Interviewer: The target is a putative microplusin from Rhipicephalinae, with this sequence: MKVYILASWLLLLFVCQSSASDLDICRDTDAGIDVFFRCVRQVGKLKLKEALDTIKKENGCDSDPCLVHSLCANGDLVTELRKHMPEMEVNELIGLKQRCGINN

The starting nanobody, numbered sequentially along its chain, is: EVQLVESGGGLVQPGGSLRLSCAASGFIVSIVIMGWFRQAPGQEREFVALILADDSATDYSDSARGRFTISRDNAKNTVYLQMNSLKPEDTGVYFCAAYGRSGRPGSPPRFYWGQGTQVTVSS

Predicted starting complex, target first:
């Protein structure tokens, strides 16, 4: 009983932290996704902008909401981004979430 | 309570100009991302322009770039969209938008929308 109760609490903490700790844009509206990535392209470094444009083309998308929905359909957004662009650019994107108005 | 009130819409000939205004109450326009969206009948609401909270940058849709200018007047708590060289495809209801927190601690940011102002570009 003690071990079962502790395991349940650890599972709850893990689930909550994984949802709140990264870029949680999969659940945002298309308008919110569009605003976030437009902000990112205005304030982000050139390599990040180029990486985002490249992955959009690779996914056959002409919009940022299209890209996000495509990646989120395959799993966790950050995990999917790491498959297509360097870690430095992924970390920059995550770091912009507060400046660009997205909050997990 | 947050409110956004658009004004300045109307009927204009192709090539004409209009200036839309969005008066905000219940929050300060300079601390959130402000934007304009438009919607033609039977279509989804589409992005037109945004201005960042720190006034450091603006962005526009491809159809708006070069013709429209978003600006912010912090003293009047108002956002503007200057629309030049208007075309019939610019016809629609224009919505002011704010993206930010409701002011309660811990609340996630969300969109706030005005009720819209009609812009009609017709000869």
């Amino acid at each position: 009983m003690k071990v079962y109760i502790l395991a349940s609490w650890l599972l709850l903490l893990f689930v909550c932290q994984s949802s709140a700790s990264d870029l949680d844009i999969c659940r945002d509206t298309d308008a919110g996704i569009d605003v976030f990535f437009r902000c990112v392209r205005q304030v982000g470094k050139l390599k990040l902008k180029e990486a985002l444009d490249t992955i959009k083309k690779e996914n056959g998308c002409d919009s940022d909401p299209c890209l996000v929905h495509s990646l989120c359909a395959n799993g966790d957004l950050v995990t999917e981004l790491r498959k297509h662009m360097p870690e430095m650019e992924v970390n920059e994107l995550i770091g912009l979430k507060q400046r660009c108005g997205i909050n997990n | 309570e947050v409110q956004l009130v658009e004004s300045g819409g109307g009927l204009v000939q192709p090539g004409g100009s209009l200036r839309l205004s969005c008066a905000a109450s219940g929050f300060i326009v300079s601390i959130v991302i402000m934007g304009w969206f438009r919607q033609a009948p039977g279509q989804e609401r589409e992005f037109v322009a945004l201005i960042l909270a720190d006034d450091s940058a603006t962005d526009y849709s491809d159809s708006a770039r070069g013709r429209f200018t978003i600006s912010r007047d912090n003293a009047k708590n108002t956002v503007y969209l200057q629309m030049n060289s208007l075309k019939p495809e610019d016809t629609g209801v224009y919505f002011c938008a704010a993206y930010g927190r409701s002011g309660r601690p811990g609340s996630p940011p969300r969109f706030y929308w005005g009720q819209g102002t009609q812009v009609t570009v017709s000869s």

Designer: Every structure and every effect on binding here comes from a computer prediction of the interface, and none is measured.

Interviewer: The first trial makes two replacements in the binder, L52->E and P109->L. What happens?

Designer: L52 in CDR2 rests on target C39, and P109 in CDR3 lies against target G101 and N103. The pair is predicted to impair binding, so the starting design remains the parent sequence, the best so far. The variant has no reliable placement. Putting a charge on a nonpolar contact may be costly, but either replacement could be responsible.

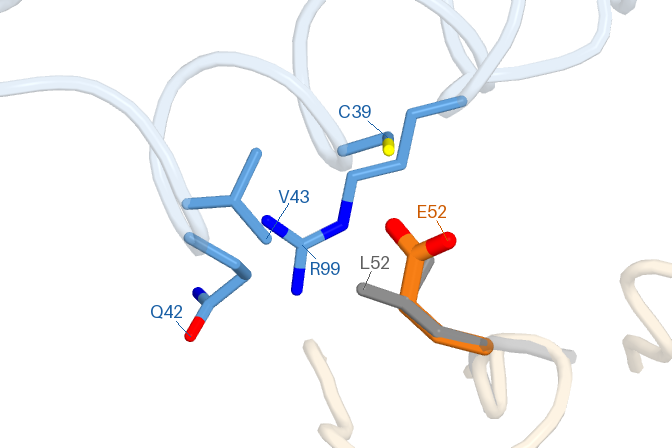
L52->E laid onto the earlier pose, with the old side chain in gray, the new one in orange, and target C39, Q42, V43 and R99 in blue. Only one of the repeated predictions is pictured each time, with dashes for its possible hydrogen bonds; the description keeps to bonds found in a majority of the models.

Interviewer: What about G103->N in CDR3?

Designer: Binder G103 has no consistent contact with the target. Predicted affinity is essentially unchanged, and the glycine stays. Asparagine finds no steady partner either, which probably explains the indifference.

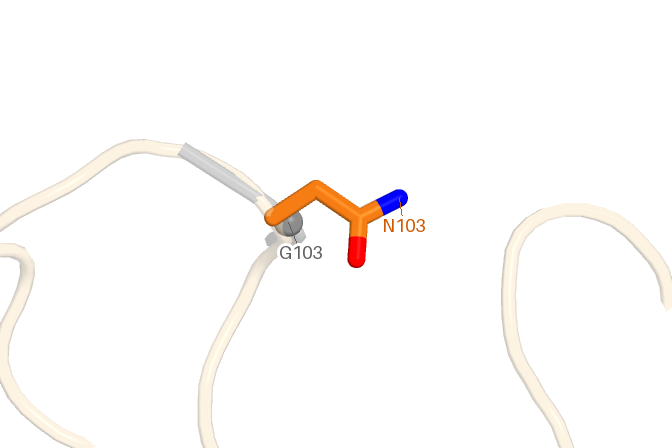
G103->N, with no target residue near enough to draw.

Interviewer: And I33->G together with P108->G?

Designer: I33 in CDR1 sits against target V35 and C100, while P108 in CDR3 makes no lasting contact. The modelled interaction gets weaker, and neither is kept. The binding geometry becomes uncertain. Removing isoleucine plausibly leaves a hydrophobic gap, though a looser CDR3 could also contribute.

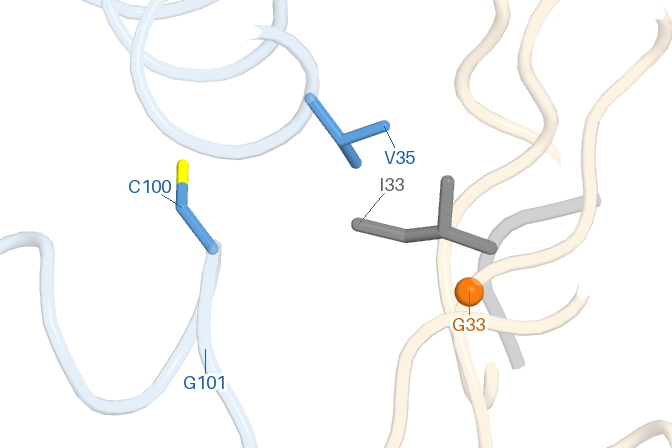
I33->G beside target V35, C100 and G101.

Interviewer: How do A53->P and R104->S fare?

Designer: Neither A53 in CDR2 nor R104 in CDR3 steadily touches the target. The pair comes out ahead in the prediction, and both enter the parent sequence. The new residues make no steady contacts either, so contacts do not explain the gain, and neither can be credited alone.

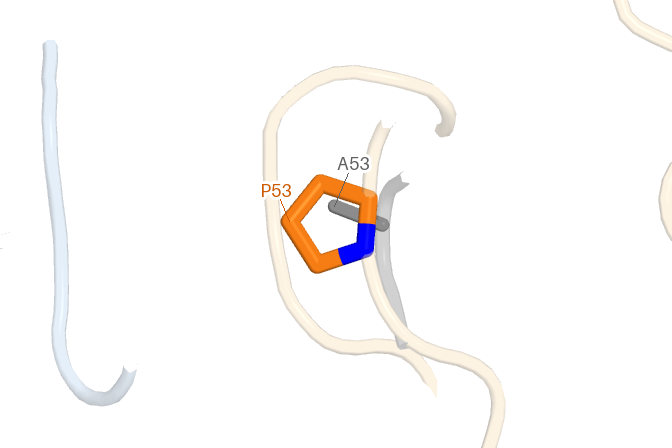
A53->P, with no target residue within drawing range.

Interviewer: What does F111->Y do in CDR3?

Designer: F111 covers target A31, G32 and V35. Predicted affinity decreases, so phenylalanine stays. No dependable pose emerges with tyrosine. Its added hydroxyl may be too polar or too bulky for this nonpolar stretch of helix.

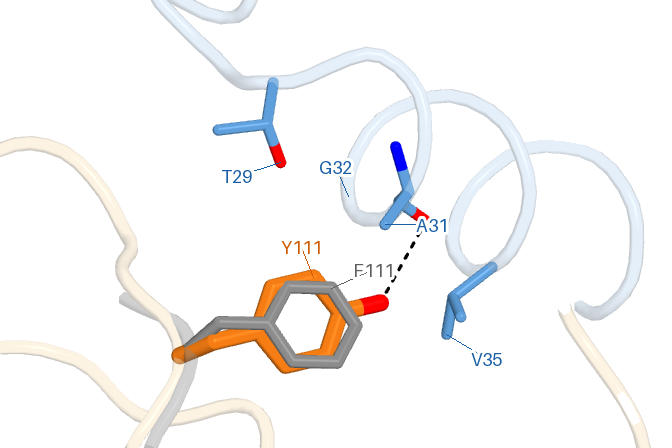
F111->Y near target T29, A31, G32 and V35.

Interviewer: And F111->L at the same position?

Designer: Starting from the same phenylalanine contacts, this is a predicted gain, and leucine is carried forward. It still meets target A31, G32 and V35, so an aromatic ring seems unnecessary. Elsewhere, binder L50 loses touch with target V35, and binder R65 no longer sits near the like-charged target R38. A smaller side chain may let the surfaces settle more comfortably.

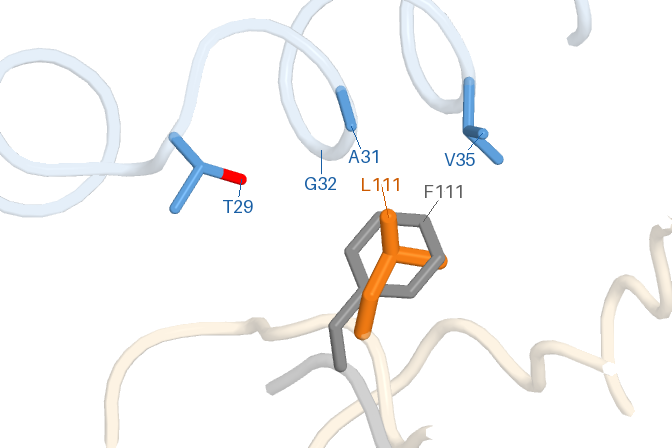
F111->L with target T29, A31, G32 and V35.

Interviewer: What follows from D59->G in CDR2?

Designer: D59 forms a salt bridge with target R38. The predicted loss is large, and the replacement is dropped. The binder cannot be placed with confidence. Glycine both removes the side chain and frees the backbone, and this trial cannot separate those effects.

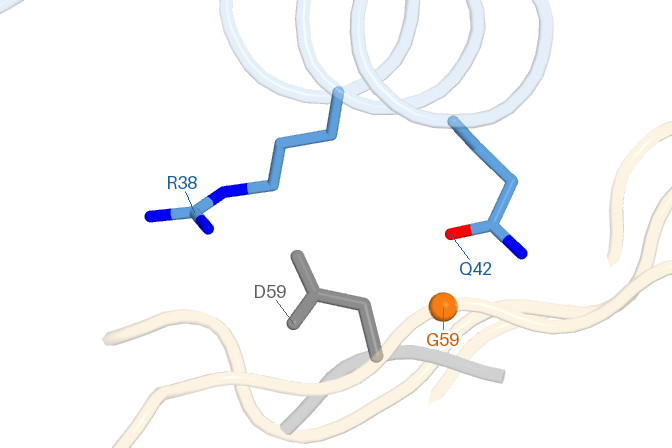
D59->G next to target R38 and Q42.

Interviewer: Suppose I33->L comes with L50->D?

Designer: Binder I33 touches target V35, C39 and C100, and L50 in CDR2 leans on target R38. The modelled interaction gets much weaker, leaving the parent sequence as it is. There is no trustworthy pose. Aspartate might seem a natural partner for arginine, but burying it among nonpolar groups could cost more than pairing returns. Leucine's different branching at position 33 may matter too.

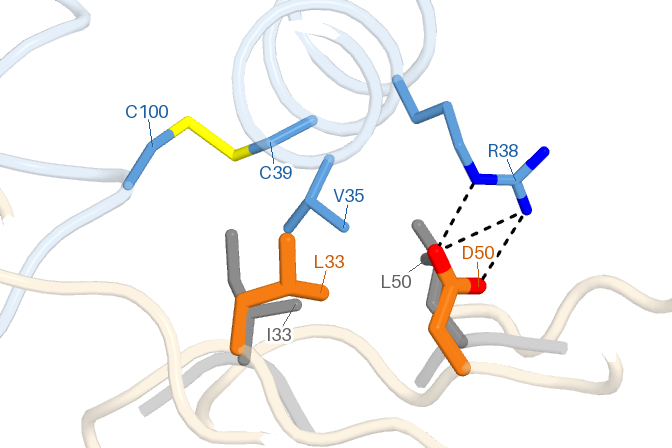
I33->L and L50->D among target V35, R38, C39 and C100.

Interviewer: How does the binder respond to L111->V?

Designer: L111 spans target A31, G32 and V35. Valine comes out behind in the prediction and is not kept. It reaches only A31, and binder E44 now lies near target D30, another negative charge. Valine is probably too short to cover the patch.

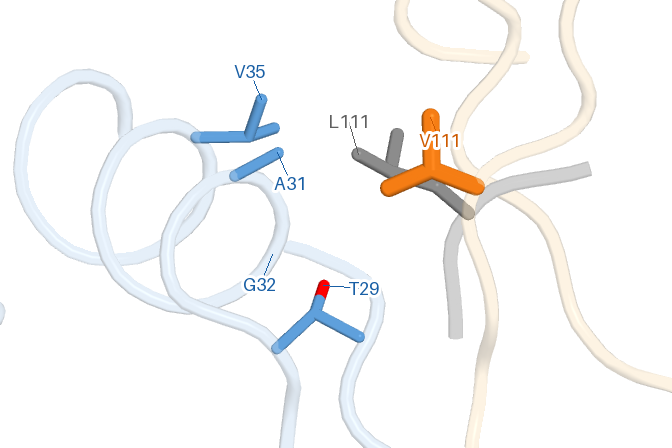
L111->V facing target T29, A31, G32 and V35.

Interviewer: And to L111->M?

Designer: Leucine again starts on target A31, G32 and V35. Predicted affinity increases, and M111 joins the parent sequence. Methionine touches the same residues, while a backbone hydrogen bond from binder T58 to target Q42 disappears. Those contacts do not explain the gain, but a long, flexible side chain may follow the helix surface more closely.

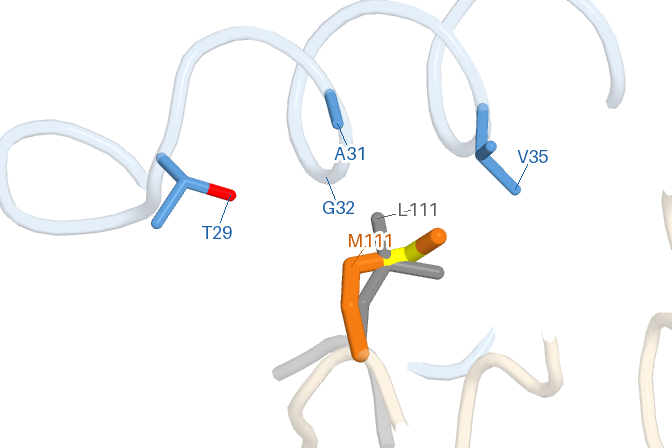
L111->M alongside target T29, A31, G32 and V35.

Interviewer: What happens with D59->P and R101->K?

Designer: Binder D59 has its salt bridge to target R38, and it both hydrogen bonds with and rests against target Q42. R101 in CDR3 lies on target N104 and hydrogen bonds to its backbone. Together the replacements are predicted to improve binding, and both are adopted. P59 keeps only the packing against Q42, and K101 has no regular partner. The gain comes despite lost polar contacts, perhaps because proline holds the backbone in a useful shape and lysine makes fewer demands on the fit.

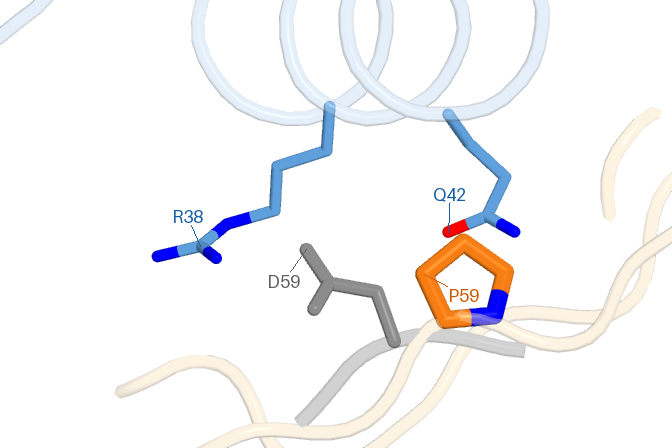
D59->P beside target R38 and Q42.

Interviewer: What if K101->R restores the binder's arginine alone?

Designer: K101 has no stable hold on the target. The reversal is a predicted loss, so lysine remains. Arginine touches target I102 and N104 and hydrogen bonds to the I102 backbone, but it also approaches the positive target K97, and the pose shifts. Repulsion or that shift may outweigh the added contacts.

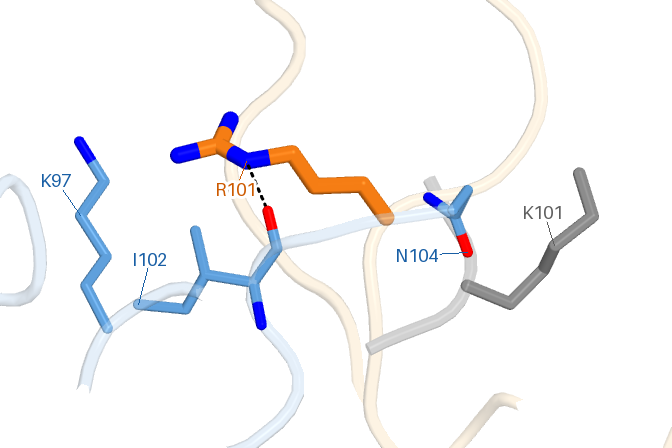
K101->R near target K97, I102 and N104.

Interviewer: How does M111->L compare in this background?

Designer: Binder M111 now rests on target A31 and V35. The modelled interaction gets weaker, and methionine is retained. Leucine meets A31 and G32 but misses V35, which supports the idea that methionine's reach is useful.

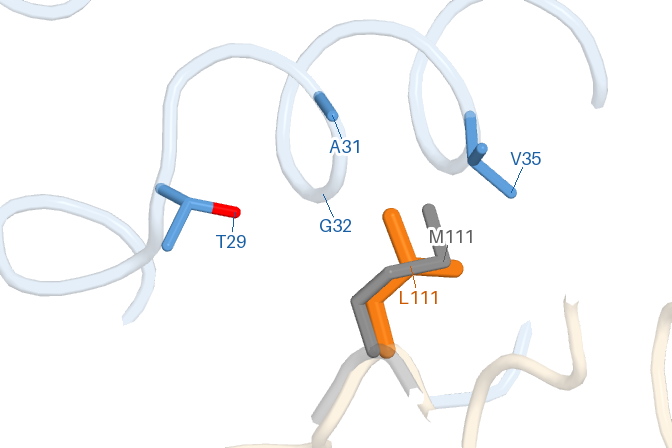
M111->L against target T29, A31, G32 and V35.

Interviewer: And P59->D on its own?

Designer: Binder P59 sits against target Q42. Predicted affinity decreases, so proline stays. Aspartate regains the salt bridge to target R38 but gives up the Q42 contact. Since proline does better without that bridge, glycine's poor showing probably reflects flexibility or missing packing as well as lost charge.

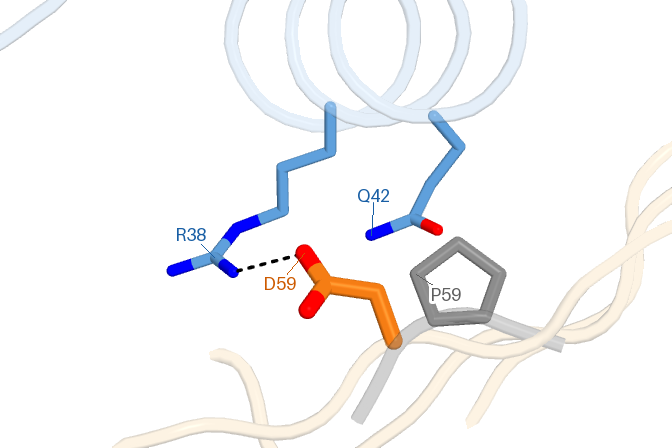
P59->D with target R38 and Q42.

Interviewer: What about L52->Y in CDR2?

Designer: L52 nestles against target C39 and Q42. Tyrosine comes out far behind in the prediction and is discarded. No convincing bound arrangement appears. The likely difficulty is fitting a large ring with a polar tip into a space that suits leucine.

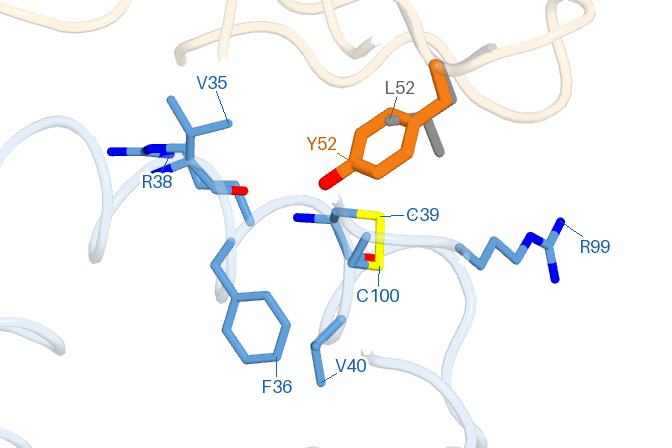
L52->Y laid onto the earlier pose, amid target V35, F36, R38, C39, V40, R99 and C100.

Interviewer: What does Y99->T do in CDR3?

Designer: Binder Y99 hydrogen bonds to target D28 and lies across target G32, V35, F36 and G101. Threonine is predicted to impair binding, so tyrosine stays. T99 only grazes V35, and binder M111 loses target A31. Binder F47, P59 and P108 pick up contacts with target D34, R38 and D28, respectively, but these apparently cannot make up for the ring and its far-reaching hydroxyl.

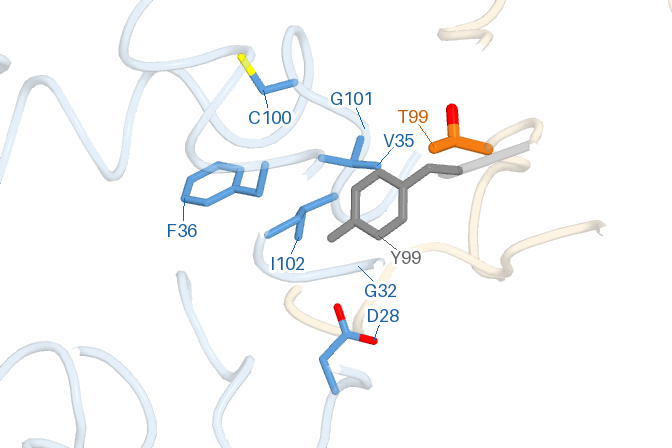
Y99->T among target D28, G32, V35, F36, C100, G101 and I102.

Interviewer: And R110->Y in the same loop?

Designer: R110 forms a salt bridge with target D28, hydrogen bonds to the backbone of target D24 and leans on target I102. Predicted affinity decreases sharply, and arginine is kept. The variant's placement is unresolved. Tyrosine lacks the positive charge that probably suits this acidic loop.

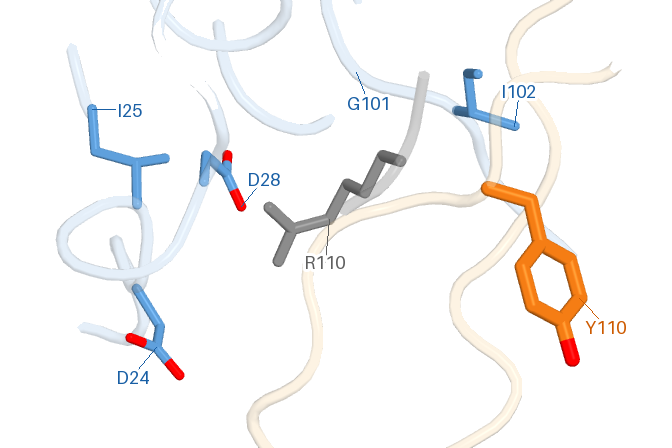
R110->Y near target D24, I25, D28, G101 and I102.

Interviewer: Which design is best overall?

Designer: The one carrying A53->P, D59->P, R101->K, R104->S and F111->M. It comes out far ahead of the start in the prediction, with a confidently modelled interface. Its sequence is: EVQLVESGGGLVQPGGSLRLSCAASGFIVSIVIMGWFRQAPGQEREFVALILPDDSATPYSDSARGRFTISRDNAKNTVYLQMNSLKPEDTGVYFCAAYGKSGSPGSPPRMYWGQGTQVTVSS

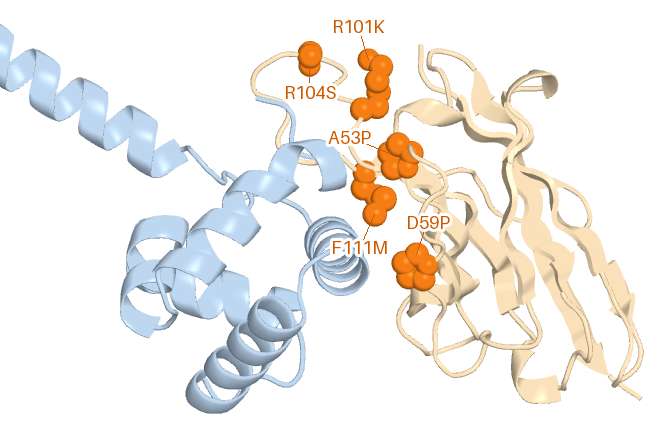
The whole final complex, with the target in pale blue, the binder in pale orange and the side chains that differ from the start as orange spheres.

Interviewer: So what does this target want from a binder?

Designer: The predictions favor close, mostly nonpolar coverage of the target helix from A31 to Q42. Binder I33, L50, L52 and M111 supply much of it, supported by A57 and the framework aromatics F37, F47 and W113. At binder position 111, flexible methionine does best, followed by leucine, while short valine and polar tyrosine lose ground. At binder position 59, proline against target Q42 is preferred even to a salt bridge.

Around that core, they favor tyrosine at binder position 99 and arginine at 110, both combining packing with a polar link to target D28. Binder D54 also pairs with target R99, though no trial tests it. At binder position 101, lysine is preferred to arginine despite touching less of the target.

They disfavor glycine at binder position 59 and tyrosine at 52 or 110. Acidic residues at 50 and 52 and glycine at 33 also look risky, although that evidence comes only from paired replacements.